Our target is a transcriptional regulator from an unclassified Efquatrovirus, possibly a single domain of it: MHYKWTEKGTDSNKDYHFIMWHEEEYDDVVVRCTYGNGSIGSYSTQKIFSKGEERYIYDELDKMKERLYEWSHK

The starting antibody Fv, numbered sequentially along each chain, was: VH: EVQLVESGGGLVKPGGSLRLSCAASGFTFDIYSDHWVRQAPGKGLEWVSSISSSFGTTYYADSVKGRFTISRDNSGNSLFLQMNSLRVEDTAVYYCARLTVIFLPESVDRLLDNWGQGTLVTVSS VL: QSVLTQTPSASGTPGQRVTISCSGSRSILGKRSMYWFQQFPGAAPQLLIYRNDKRFSGVPARFSGSKSDTSASLAISGLRSEDEAHYYCAALLGFPSSVVFGGGTKVTVL

Every structure and every shift in binding you will hear about was computed, and none was measured.

The first trial, heavy V101N + light F95P, ranked about level with the start. Heavy Val101, in CDR-H3, had only grazed target Ile48, and the asparagine settled against it. Light Phe95, in CDR-L3, had rested on that same isoleucine and made a backbone hydrogen bond to target Ser50, while the proline lay against target Lys51 instead. Gains and losses may have cancelled, and the starting sequence remained the working design.

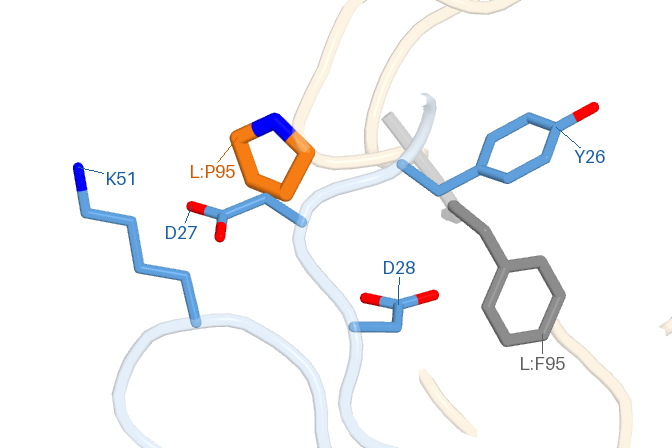
Light F95P near target Tyr26, Asp27, Asp28 and Lys51, with the old binder laid onto the new pose, the old side chain gray, the new one orange and target residues blue. Throughout, dashed lines are the polar contacts of just the one model drawn; the discussion ignores those that don't recur across predictions.

With heavy S54R, predicted binding was weaker. This small CDR-H2 serine had sat at the edge of target Lys47 and Ile48. Arginine brought a positive charge close to the lysine, and heavy Leu104 lost its backbone hydrogen bond to target Arg32. Repulsion between like charges is the natural reading.

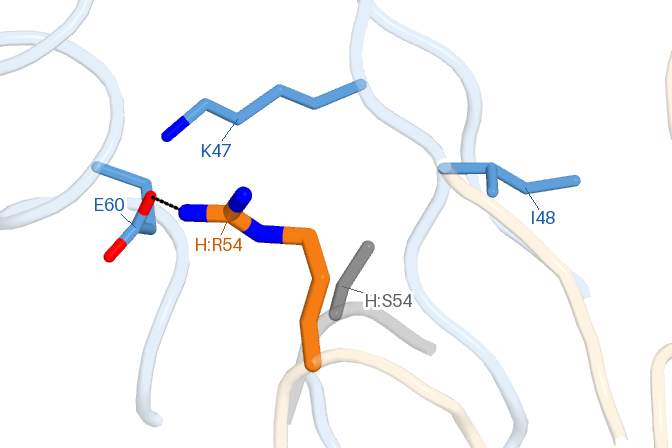
Heavy S54R with target Lys47, Ile48 and Glu60.

Heavy F103Y + light R32E ranked far lower. Heavy Phe103 had nestled among target Val30, Gln46 and Ile48, and light Arg32 had hydrogen-bonded to the backbone of target Glu25. The variant could not be placed reliably, so we can only reason from the old contacts. A hydroxyl may be unwelcome on that largely nonpolar patch, or the new glutamate may repel Glu25.

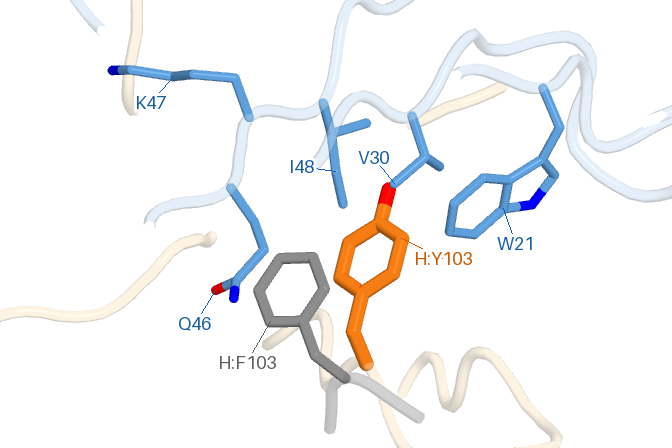
Heavy F103Y laid onto the earlier design's pose, with target Trp21, Val30, Gln46, Lys47 and Ile48.

Light G94F + P96L was inferior by the score. In CDR-L3, Gly94 had just brushed target Tyr26, and Pro96 target Ser50. Again there was no trustworthy pose to inspect. Glycine and proline both help set a loop's shape, so exchanging them for bulky hydrophobic residues might have distorted this one.

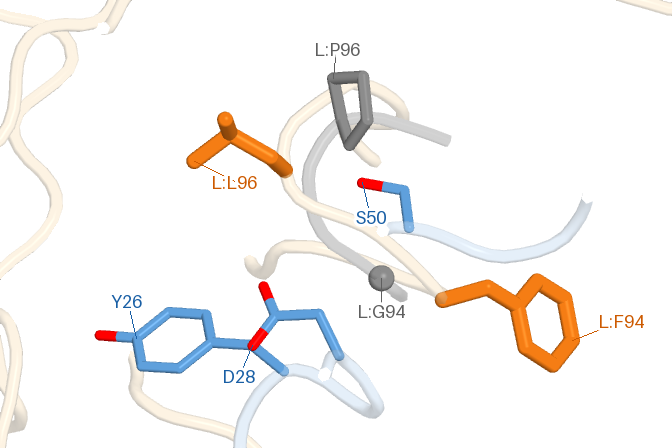
Light G94F + P96L with target Tyr26, Asp28 and Ser50.

Next came heavy F55L + R110M, which the model found far less likely to bind. The ring of heavy Phe55 had lain against target Phe49, Glu53, Tyr56 and Glu60. Heavy Arg110 had formed salt bridges with target Glu23 and Asp28 while leaning on Tyr26. The variant's position was uncertain, and with an aromatic ring and a positive charge removed together, we cannot divide the blame.

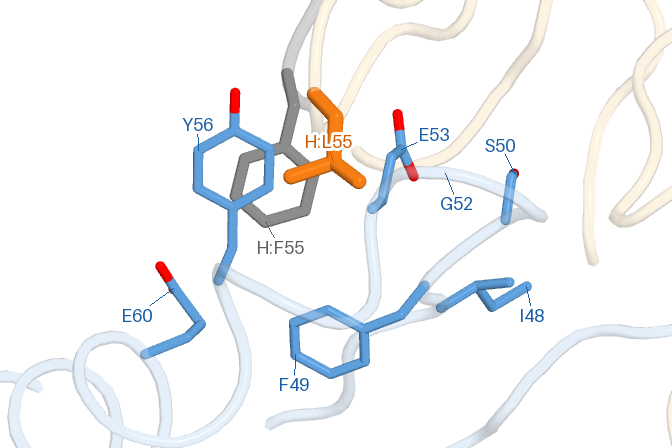
Heavy F55L laid onto the earlier design's pose, with target Ile48, Phe49, Glu53, Tyr56 and Glu60 among its neighbours.

Heavy I31D + E106L gave stronger predicted binding. In CDR-H1, Ile31 had rested against target Lys47 and Ile48. Aspartate kept those contacts and added a salt bridge to the lysine and a hydrogen bond to the isoleucine's backbone. In CDR-H3, Glu106 had touched target His2 and bonded to it through the main chain. Leucine lay across target His2, Ile19 and Trp21, with its backbone now bonded to Trp21.

Elsewhere, heavy Ser54 gained a hydrogen bond to target Lys47, and heavy Val108 left target Val30. Notice that both mutations made chemical sense, an acid beside a lysine and a leucine on a hydrophobic surface, so neither gets sole credit. Both went into the working design.

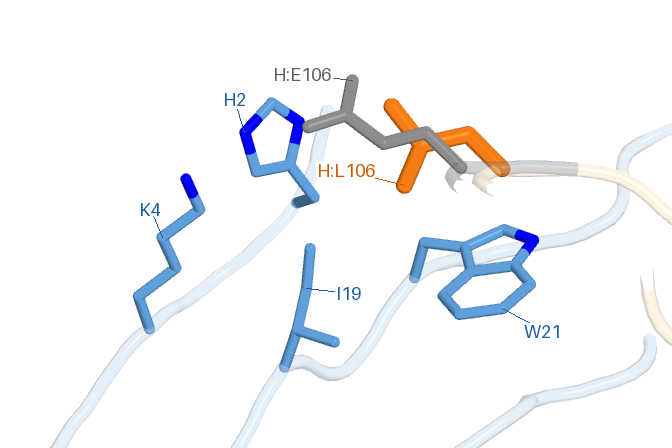
Heavy E106L with target His2, Lys4, Ile19 and Trp21.

Against that new baseline, light R32L ranked lower. The CDR-L1 arginine had hydrogen-bonded to the backbone of target Glu25 and leaned on Tyr26, whereas leucine merely lay against Glu25. Light Leu92 and Phe95 also lost contacts with target Tyr26, though some packing appeared elsewhere. This site seems to suit a long hydrogen-bond donor, and the arginine stayed.

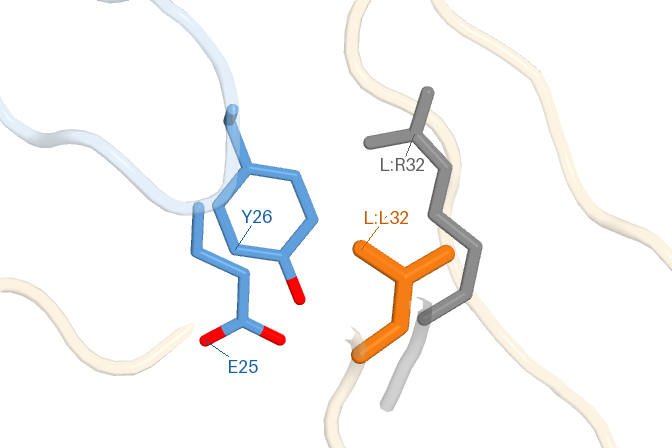
Light R32L with target Glu25 and Tyr26.

Heavy R110H weakened predicted binding. Histidine still sat against target Tyr26, but the arginine's salt bridge to target Asp28 became an ordinary hydrogen bond, and light Leu92 lost its backbone bond to Tyr26. Histidine is shorter and mostly uncharged, which suggests that this acidic patch rewards reach and positive charge. That would fit the earlier methionine variant too.

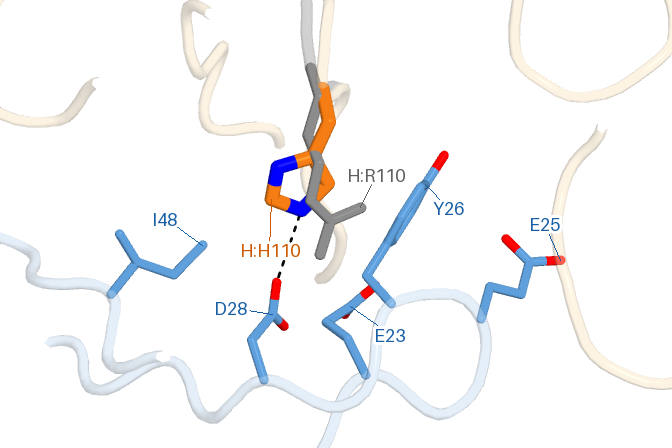
Heavy R110H with target Glu23, Glu25, Tyr26, Asp28 and Ile48.

Light K54Q left the ranking essentially unchanged. Neither lysine nor glutamine made a lasting contact with the target from this CDR-L2 position, and heavy Leu106 slipped off target His2 at no evident cost. The working design stayed as it was.

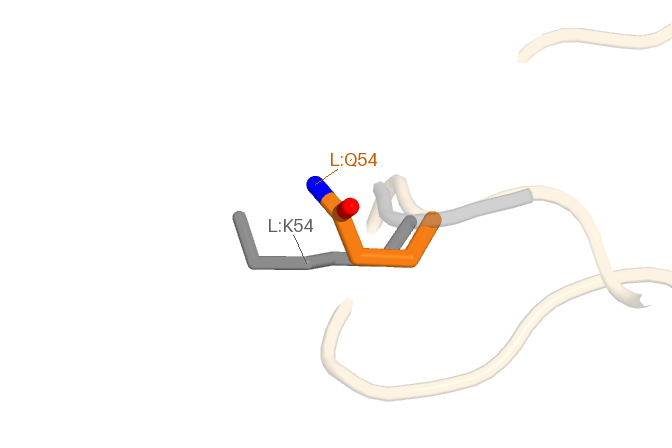
Light K54Q, with no target residue near enough to draw.

By the score, heavy S54R + I102R was inferior. Heavy Ser54 had by now been hydrogen-bonding to target Lys47. Arginine pressed its own positive charge against that lysine, and heavy Asp31 lost its salt bridge and packing there. Heavy position 102 had no stable contact before or after. It may have contributed, but S54R had already ranked lower alone, making it the likelier cause.

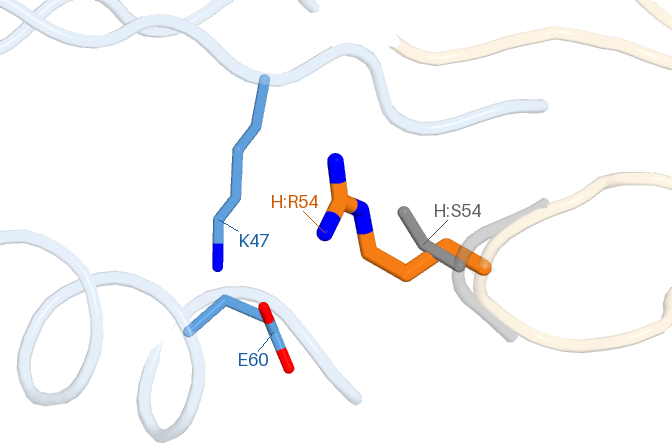
Heavy S54R with target Lys47 and Glu60.

Predicted binding was much weaker with heavy T57W + light L93R. Heavy Thr57 had hydrogen-bonded to target Glu53, and tryptophan traded that bond for packing against target Gly52, Glu53 and Tyr56. Light Leu93 had skimmed target Tyr26, while arginine found no steady partner. Other light residues gained hydrogen bonds to Tyr26, but heavy Asp31 lost its salt bridge to target Lys47 and its packing against Ile48. Perhaps the larger side chains shifted the binder away from contacts worth more than the new ones.

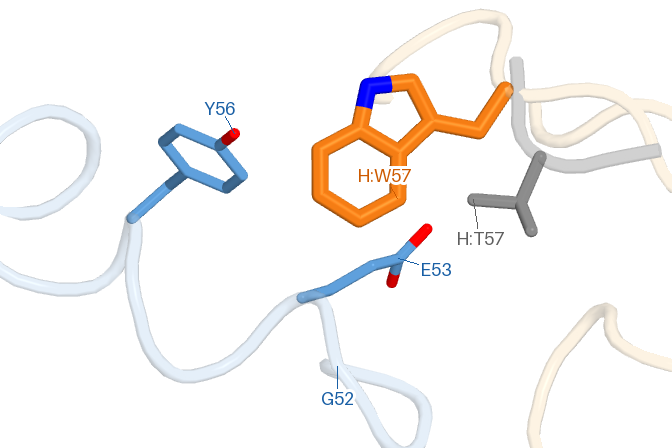
Heavy T57W with target Gly52, Glu53 and Tyr56.

Heavy D31E was about as likely to bind as the working design, by the model. Glutamate kept the salt bridge to target Lys47 and the packing against Lys47 and Ile48, but dropped the hydrogen bond to the Ile48 backbone. Apparently that bond was dispensable and either acid could serve. Aspartate was retained.

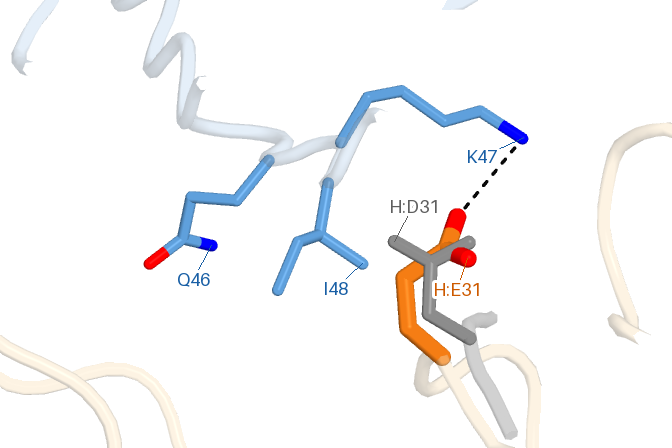
Heavy D31E with target Gln46, Lys47 and Ile48.

Light K54Q + P96N ranked higher, and both mutations joined the working design. Light position 54 still had no steady contact. Light Pro96 had grazed target Ser50, and asparagine grazed Ser50 and Glu53. The larger changes were in the heavy chain: Thr57 settled against target Glu53, Tyr59 hydrogen-bonded to the backbone of target Lys51, and the Val108 backbone bonded to target Glu23. In exchange, heavy Leu104 and Leu106 lost backbone bonds, and heavy Val101 left target Ile48.

Since K54Q alone had been neutral, the evidence points to P96N, by itself or in combination. Releasing the proline's constraint may have let neighbouring loops adjust.

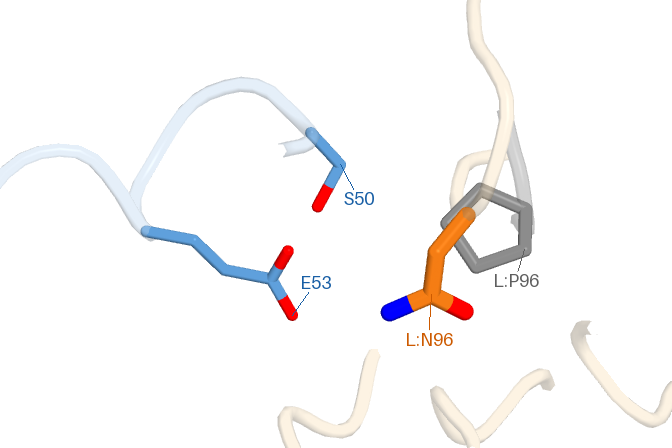
Light P96N with target Ser50 and Glu53.

Heavy T57S + S107P was far inferior by the score. Serine at heavy 57 preserved the threonine's hydrogen bond and packing with target Glu53. Heavy Ser107 had lightly touched target Trp21 and Glu23, and proline made no lasting contact. Next door, heavy Val108 lost its backbone bond to Glu23, while light Lys31 and Arg32 lost salt bridges to target Asp27. I would suspect the proline of reshaping CDR-H3, though it was not tested alone.

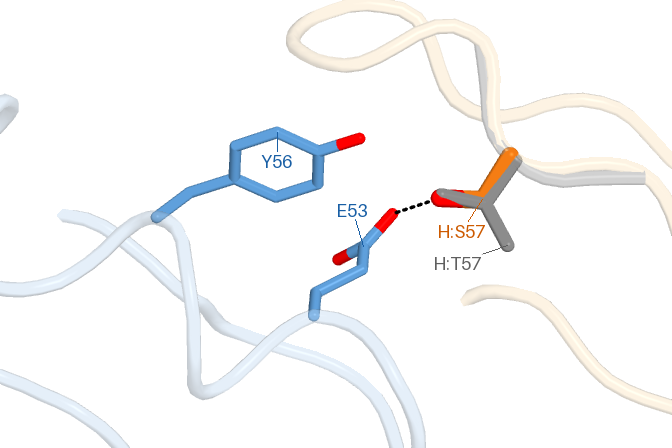
Heavy T57S with target Glu53 and Tyr56.

For heavy F103L + light L93A, predicted binding was far weaker. Heavy Phe103 had spanned target Val30, Gln46, Lys47 and Ile48, but leucine reached only Gln46. Light position 93 stayed at the fringe of target Tyr26, while light Lys31 and Arg32 lost bonds to target Asp27 and Glu25, respectively. Losing the ring's broad nonpolar face is a plausible cause, although here, as with tyrosine, a second mutation came along.

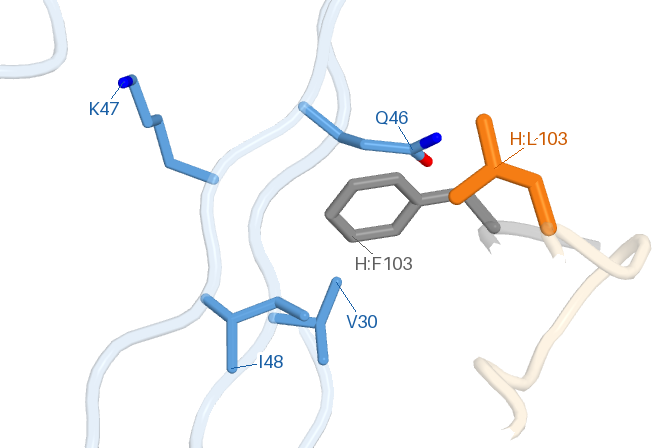
Heavy F103L with target Val30, Gln46, Lys47 and Ile48.

Heavy V108L + light K31N made the design much less likely to bind, by the model. Heavy Val108 had fitted against target Glu23 and Val30, with a backbone bond to Glu23. Leucine gave up Glu23 and lay against Val30 and Ile48, while heavy Phe103 lost its hold on target Val30 and Lys47. Light Lys31 had formed a salt bridge with target Asp27, whereas asparagine only brushed Glu25. Crowding of the phenylalanine, the missing charge, or both may have outweighed the contacts gained elsewhere.

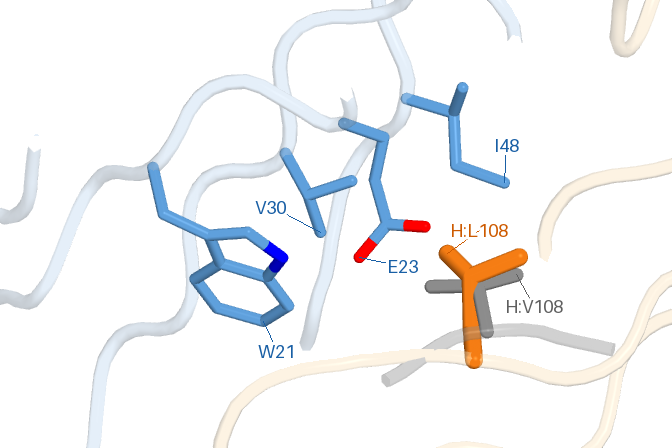
Heavy V108L with target Trp21, Glu23, Val30 and Ile48.

Heavy F29D was superior by the score and entered the working design. Neither residue at this CDR-H1 position made steady contact with the target. Heavy Leu106 regained its backbone bond to target Trp21, and light Ser33 gained one to target Glu25. Meanwhile light Lys31 and Arg32 lost their salt bridges to target Asp27, and heavy Arg110 its packing against target Asp28. These contacts do not clearly explain the gain.

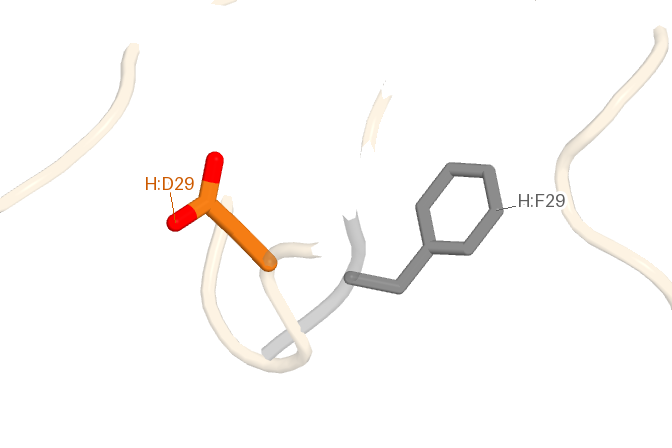
Heavy F29D, with no target residue near enough to draw.

Heavy F55W made no appreciable difference to predicted binding. Tryptophan kept the phenylalanine's contacts with target Phe49, Glu53, Tyr56 and Glu60, and also reached Lys47. There seemed to be room for a larger ring but no reward for it, so phenylalanine stayed.

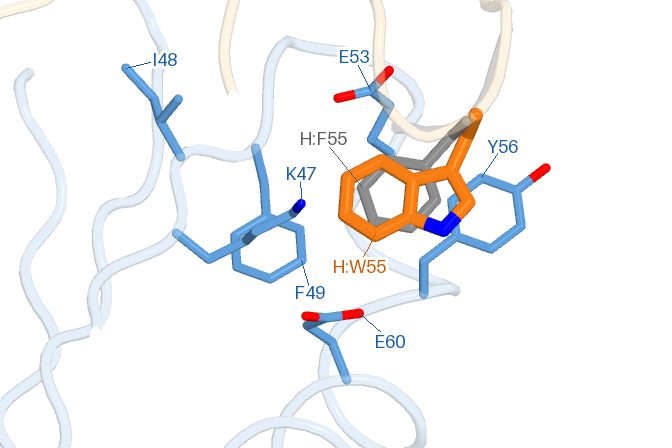
Heavy F55W with target Lys47, Ile48, Phe49, Glu53, Tyr56 and Glu60.

The best design overall therefore carried heavy F29D + I31D + E106L and light K54Q + P96N. It ranked far higher than the start, and its interface was predicted with confidence. Here is its sequence: VH: EVQLVESGGGLVKPGGSLRLSCAASGFTDDDYSDHWVRQAPGKGLEWVSSISSSFGTTYYADSVKGRFTISRDNSGNSLFLQMNSLRVEDTAVYYCARLTVIFLPLSVDRLLDNWGQGTLVTVSS VL: QSVLTQTPSASGTPGQRVTISCSGSRSILGKRSMYWFQQFPGAAPQLLIYRNDQRFSGVPARFSGSKSDTSASLAISGLRSEDEAHYYCAALLGFNSSVVFGGGTKVTVL

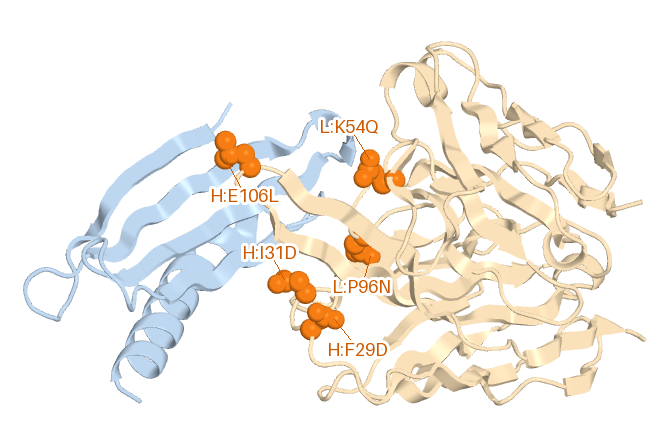
The whole final complex, with the target pale blue, the binder pale orange and the side chains that differ from the start as orange spheres.

So what does this target want from a binder? On its strands, the predictions favored nonpolar side chains from CDR-H3: Phe103 over target Val30 and Ile48, Leu106 on target Ile19 and Trp21, and a compact Val108 by target Glu23 and Val30. They also favored an aromatic ring at heavy 55, against target Phe49 and Tyr56. Remember that much of this evidence came from paired mutations.

Around that packing, the predictions favored matching charges and hydrogen bonds. Target Lys47 was suited by either acid at heavy 31 and a small polar serine at heavy 54. The acidic stretch from target Glu23 to Asp28 was suited by arginines at heavy 110 and light 32, with light Ser33 alongside. Target Glu53 took hydrogen bonds from heavy Ser52 and Thr57, and the backbone of target Lys51 from heavy Tyr59. Heavy Asp29 and probably light Asn96 appeared to help indirectly.

The clearest things to avoid, by these predictions, were a positive charge beside target Lys47 and the loss of either arginine. Less certainly, they argued against replacing heavy Phe103, adding bulk at heavy 57 or 108, and putting a proline at heavy 107.